Biochemist: The target is a 4Fe-4S ferredoxin-type domain-containing protein from Euryarchaeota, and the starting design is an 82-residue minibinder.

The target sequence: MYAKDSLMSEKDGYVVVFGCKRCGKCKDICPVGAIYEENELAKIDPKKCNLCMKCIDECTNRSIIYME

The starting design: PSIKDAFIDFLRDVIDDVGSKEARDIIRDTLREVEKMPSVTKKDTVDIVNDLAEKINDNDEAIDILRDKFIAAWPVIKVLNS

Folding the sequences together gives this model.
């Protein structure tokens, strides 16, 4: 079925974290506060995330992957 | 095939490649949980993989296998219906 282009704004993808090295940098970068830490591991709240990709760019270990 | 079927195939594929018994057992537990679900959405696969990646976070070999195989599986999963 076709999705209508004009009716709603939707997020276009997902962000997954694989093998966080606990550097802490990405939490400070997220402008909407979607990143939090449990046991020093970065976690992303998908309800808050706006897919701006700043956390992906900041992660030097490249642990954060965009799925689209 | 359903998203659930494709995701189960993905989890089995990961289990077959992972050398660590501890990581395999964690992934196998996840597989058993997914098998009990009446349906699986695209969002469910992302949520489950995120949780699994956290559980095995410090096993570099298992993480590399999980990541690479999920990236390879995603083009199929994302176009399927639940």
């Amino acid at each position: 079925m076709y999705a209508k282009d004009s009716l709603m704004s939707e997020k276009d993808g997902y962000v997954v974290v694989f093998g966080c090295k606990r550097c802490g940098k990405c939490k400070d970068i997220c402008p909407v506060g979607a990143i939090y830490e449990e046991n020093e591991l970065a976690k992303i709240d998908p309800k808050k995330c706006n897919l701006c990709m700043k956390c992906i760019d900041e992660c030097t270990n490249r642990s954060i992957i965009y799925m689209e | 095939p359903s998203i659930k079927d494709a995701f189960i195939d993905f989890l089995r594929d990961v289990i077959d490649d992972v050398g660590s018994k501890e990581a395999r057992d964690i992934i196998r537990d996840t597989l058993r949980e997914v098998e009990k679900m009446p349906s699986v959405t695209k969002k469910d696969t992302v949520d489950i993989v995120n949780d699994l990646a956290e559980k095995i976070n410090d096993n570099d070999e298992a993480i590399d296998i999980l990541r690479d195989k999920f990236i390879a599986a995603w083009p199929v999963i994302k176009v399927l219906n639940s």

How does the binder sit?

Structural biologist: Its helices 3 and 4 lie against the target's strands and loops. Binder V49, A53, I63, L66 and R67 surround target F18, while binder F70, I71 and W74 cover target M67. Binder D58 and D60 form salt bridges with target R22 and K21, respectively. Every structure and outcome here is a computed prediction, with no laboratory measurement behind it.

Biochemist: What does V49A/A53R do in the binder's helix 3?

Structural biologist: That design is predicted to bind far worse than the start. Both original side chains rest on target F18, and the variant cannot be placed reliably. Alanine may leave a gap and arginine may crowd the ring, but their effects can't be separated.

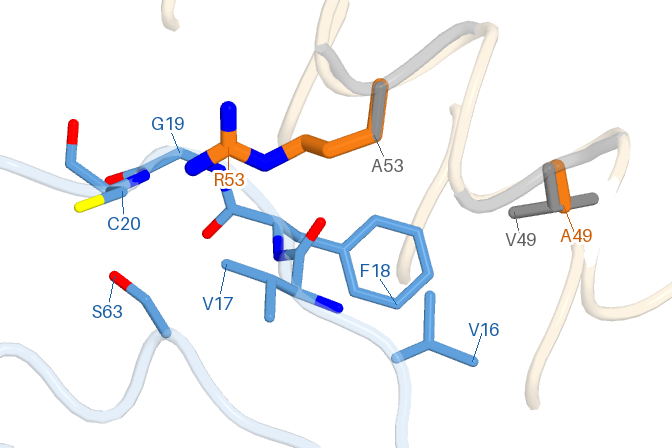
V49A/A53R laid onto the earlier pose near target V16, F18 and G19, with old side chains gray, new ones orange and target residues blue. The close-ups each come from a single predicted structure, whose polar contacts are dashed; a bond that most other predictions lack is treated as absent in the text.

Biochemist: And N50Q/E54A, on the same helix?

Structural biologist: It comes out ahead in the prediction and becomes the current lead. Binder N50 touches target V16 and hydrogen-bonds to the V17 backbone; the longer glutamine reaches target K43 and the I44 backbone. Alanine gives up a salt bridge to target K43 but removes a negative charge near target E38. Binder D51 then takes over both that bridge and that unfavorable neighbor. Either substitution could account for the gain.

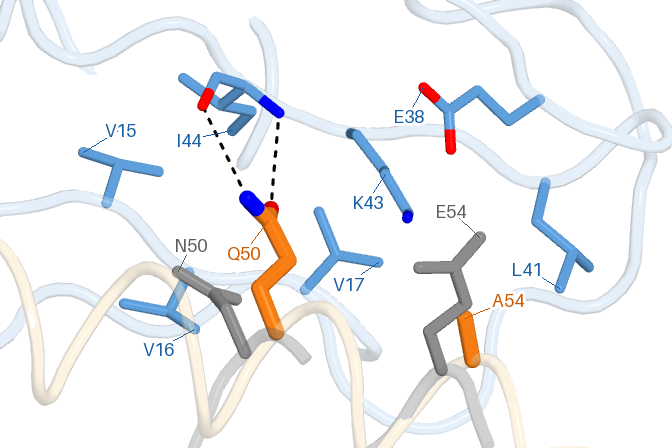
N50Q/E54A with target V16, V17, E38, K43 and I44.

Biochemist: What about P75E in helix 4?

Structural biologist: Predicted binding is about the same, so proline stays. Neither side chain makes a lasting contact with the target.

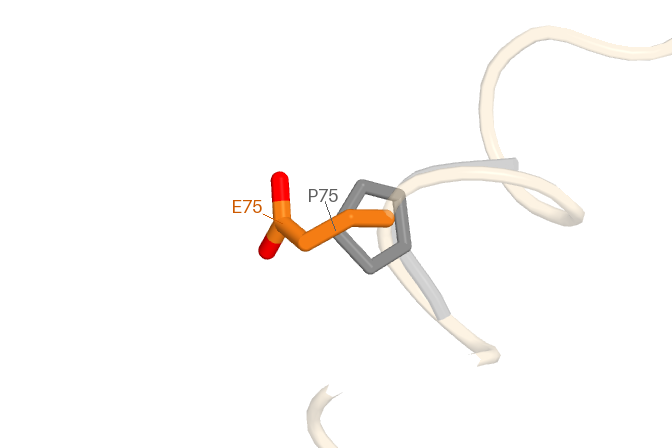
P75E, with no target residue near enough to draw.

Biochemist: How does D47N/V49I fare in helix 3?

Structural biologist: The pair is predicted to boost binding, and both substitutions carry forward. Binder D47 only grazes target P46, whereas asparagine settles against it. Isoleucine keeps valine's contact with target F18 and offers more hydrophobic surface. Binder K42, K43 and V46 also gain contacts with target Y14, K47 and V16, respectively, suggesting a snugger fit along the helix.

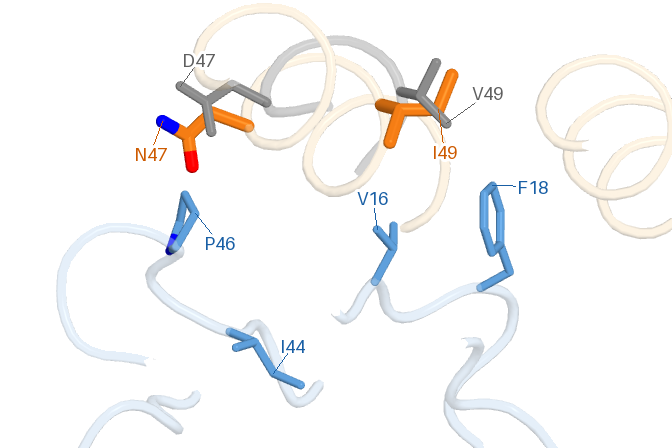
D47N/V49I with target V16, F18, I44 and P46.

Biochemist: What about Q50F/D58Q, in helix 3 and the following loop?

Structural biologist: It is expected to be a much weaker binder. In the current lead, Q50 hydrogen-bonds to the target backbone at both V17 and I44, and binder D58 pairs with target R22. Phenylalanine cannot make those bonds, and glutamine lacks aspartate's charge. Either loss could matter, though the variant has no trustworthy pose to inspect.

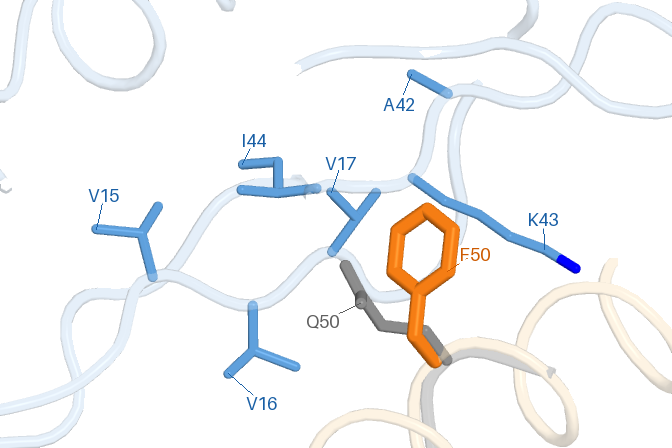
Q50F laid onto the earlier pose near target V16, V17, K43 and I44.

Biochemist: And K43Y/D60W, in the binder's helices 3 and 4?

Structural biologist: The prediction is essentially level, and neither is kept. Tyrosine retains lysine's contacts with target Y14, P46 and K47 and adds K11. Tryptophan trades the salt bridge to target K21 for packing along G19, C20 and K21. Other contacts with target F18 and G19 disappear, so gains and losses may cancel.

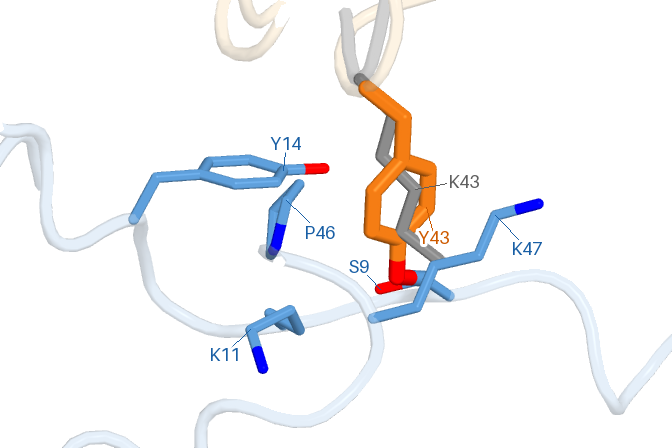
K43Y with target K11, Y14, P46 and K47.

Biochemist: What happens with N57R/V79E, in the loop and helix 4?

Structural biologist: It falls far behind in the prediction. Binder N57 hydrogen-bonds to the backbone of target C20. Arginine exchanges that for a backbone hydrogen bond with target K21 and brings positive charge close to target R22. Binder I63 and L66 also lose touch with target F18. Binder position 79 has no stable contact either way, so the arginine is the likelier cause.

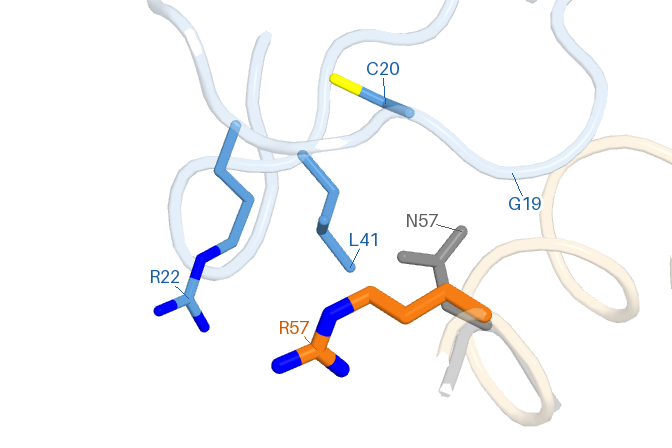
N57R with target G19, C20, R22 and L41.

Biochemist: What does P75E do on the current lead?

Structural biologist: Here it is predicted to diminish binding. The position still makes no steady target contact, although some helix 3 packing is lost elsewhere. The local contacts don't explain the result.

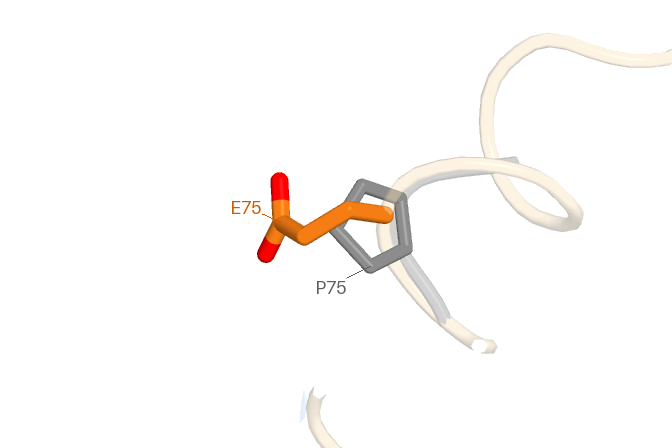
P75E, with no target residue within drawing range.

Biochemist: And I49V/Q50N, restoring two starting residues in helix 3?

Structural biologist: That design is predicted to bind worse. Valine still touches target F18, and asparagine keeps the bond to the target's V17 backbone, but it no longer reaches target K43 or I44. Glutamine's extra length plausibly matters, though the smaller valine may contribute too.

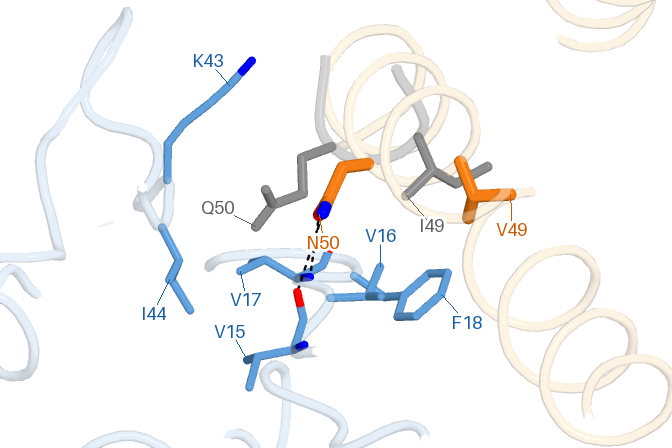
I49V/Q50N with target V16, V17, F18, K43 and I44.

Biochemist: How about D51Y/N57L, in helix 3 and the loop?

Structural biologist: The predicted loss of binding is large. Tyrosine only brushes target K43, where aspartate makes a salt bridge. Leucine still lies against target G19 and L41, but its side chain cannot replace asparagine's hydrogen bond to the C20 backbone. These polar links vanish together, so neither can take sole blame.

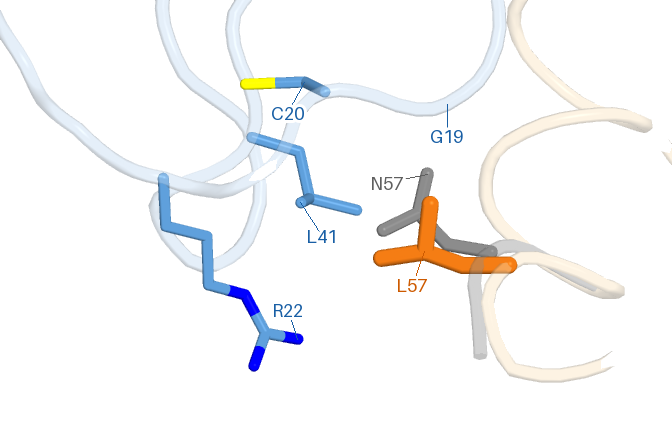
N57L with target G19, C20, R22 and L41.

Biochemist: What does K43E do alone, in the binder's helix 3?

Structural biologist: It is expected to be a stronger binder and becomes the current lead. Glutamate touches the same target residues as lysine: Y14, P46 and K47. No new salt bridge appears, but removing a positive charge beside target K47 probably eases repulsion.

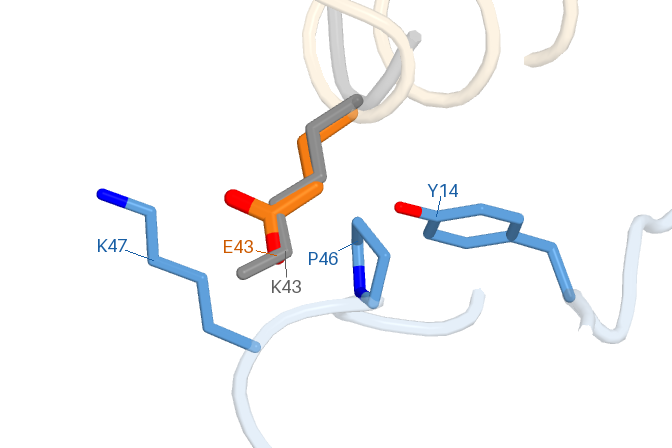
K43E with target Y14, P46 and K47.

Biochemist: And E43Y at that same position?

Structural biologist: The two are about even in the prediction, so glutamate stays. Tyrosine keeps those contacts and adds target K11. This suggests that shedding the lysine matters more than gaining a negative charge. If so, D60W may offset a benefit from tyrosine in the earlier pair.

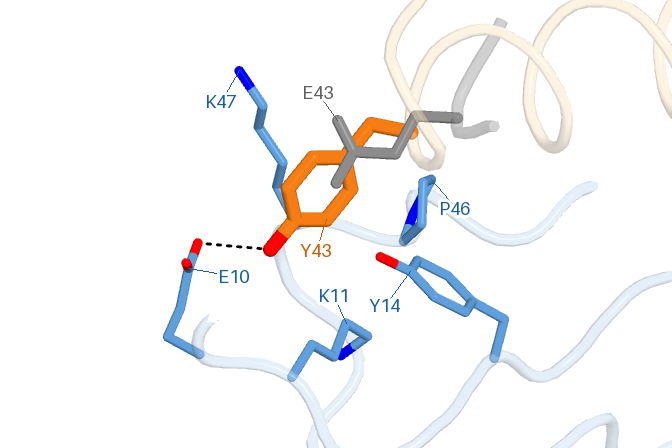
E43Y with target K11, Y14, P46 and K47.

Biochemist: What about Q50W in helix 3?

Structural biologist: It is predicted to bind far worse. Tryptophan spreads across target V17, E38, L41, A42 and K43, and even bonds to the A42 backbone. However, glutamine's bonds to target V17 and I44 are gone, and binder V46 loses target V16 and P46. A broader footprint apparently cannot replace a well-placed amide, which can both donate and accept hydrogen bonds.

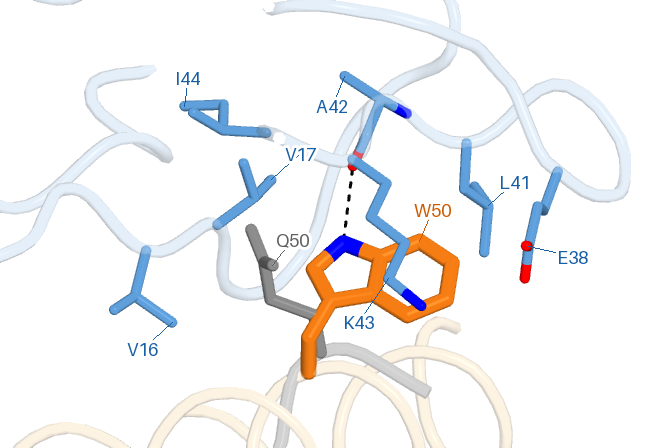
Q50W with target V17, E38, L41, A42, K43 and I44.

Biochemist: How does W74Y fare in helix 4?

Structural biologist: The prediction puts it far behind the current lead. Tryptophan touches target Y14 and M67 and hydrogen-bonds to the E68 backbone; tyrosine keeps only M67. Binder K78 also loses its bond to target E68, although binder P75 gains one. The larger indole ring seems better shaped to span this patch.

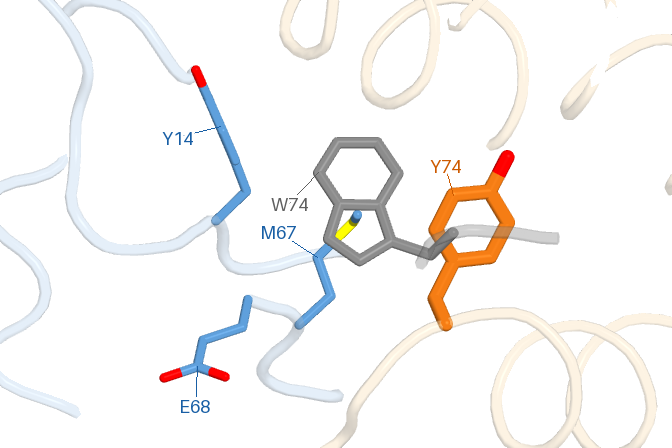
W74Y with target Y14, M67 and E68.

Biochemist: And V46F/R67W, in helices 3 and 4?

Structural biologist: Together they are predicted to diminish binding sharply. Phenylalanine keeps target Y14 and V16 but swaps P46 for M67. Tryptophan keeps target F18 and I65 and also reaches M67, while binder L66 loses target F18. Two bulky rings converging on one methionine may crowd the interface.

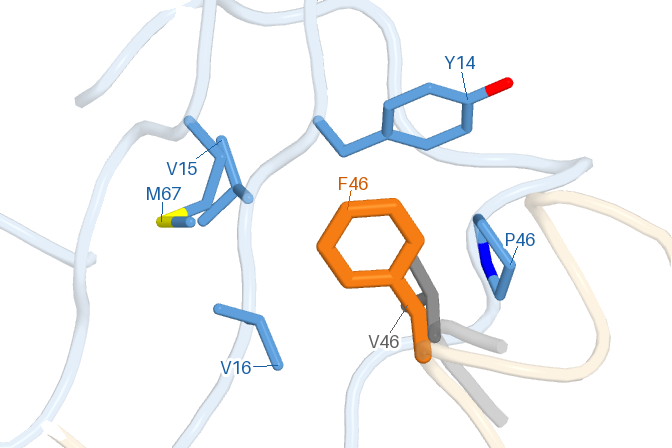
V46F with target Y14, V16, P46 and M67.

Biochemist: What happens with E43K/Q50N in helix 3?

Structural biologist: A weaker binder is expected. Lysine holds on to target Y14 but loses P46 and K47, and asparagine again falls short of target K43 and I44. That fits the earlier ideas about charge and reach, without separating them.

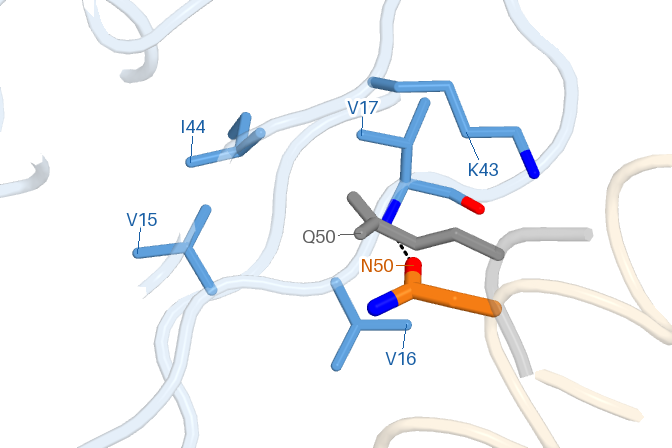
Q50N with target V16, V17, K43 and I44.

Biochemist: And E43K/I49V, on the same helix?

Structural biologist: It comes out far behind in the prediction. Lysine loses contact with target K47, binder V46 loses target P46, and the new valine still meets target F18. Charge repulsion and thinner packing may combine, but these modest changes don't explain the size of the drop.

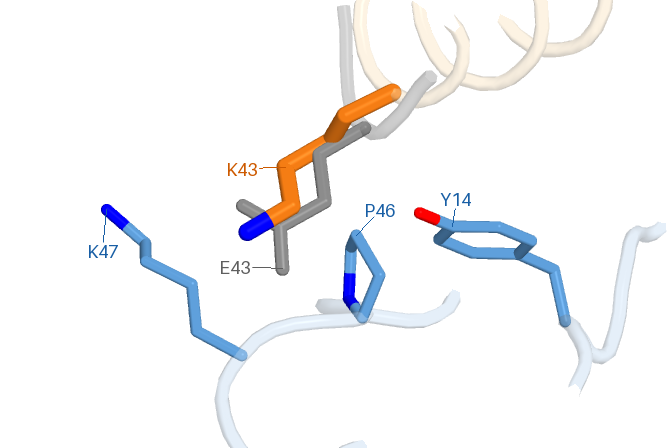
E43K with target Y14, P46 and K47.

Biochemist: Which design is best overall?

Structural biologist: The one carrying K43E/D47N/V49I/N50Q/E54A. It is predicted to bind far better than the start, and its interface is modelled with confidence.

Its sequence: PSIKDAFIDFLRDVIDDVGSKEARDIIRDTLREVEKMPSVTKEDTVNIIQDLAAKINDNDEAIDILRDKFIAAWPVIKVLNS

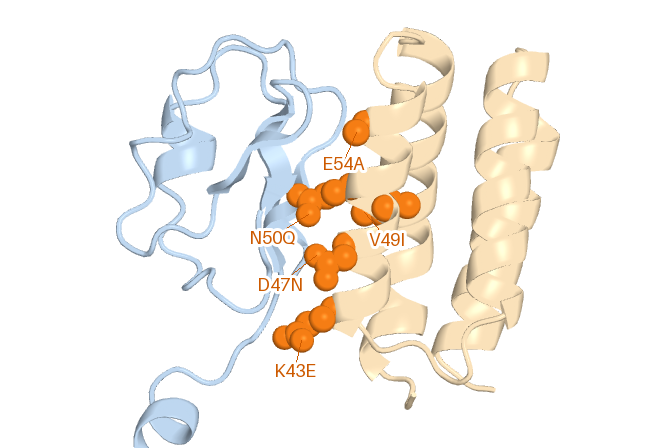
The final complex, with the target pale blue, the binder pale orange and side chains that differ from the start as orange spheres.

Biochemist: So what does this target want from a binder?

Structural biologist: The predictions favor closely fitted hydrophobic packing, with binder I49, A53, I63, L66 and F70 around target F18, a compact V46 against target Y14 and V16, and tryptophan at binder position 74 spanning target Y14 and M67. They also favor amides that reach the target backbone: binder Q50 to V17 and I44, and binder N57 to C20. Near target P46 and K47, they prefer glutamate or tyrosine at binder position 43, alongside N47. Binder D51, D58 and D60 complement target K43, R22 and K21.

Among these binder positions, the evidence is most direct for 43, 50 and 74; the rest relies on paired substitutions or modelled contacts. The predictions argue against lysine at 43, aromatic rings at 50 and tyrosine at 74, and more tentatively against extra bulk at 46, 53 or 67 and against replacing the asparagine at 57.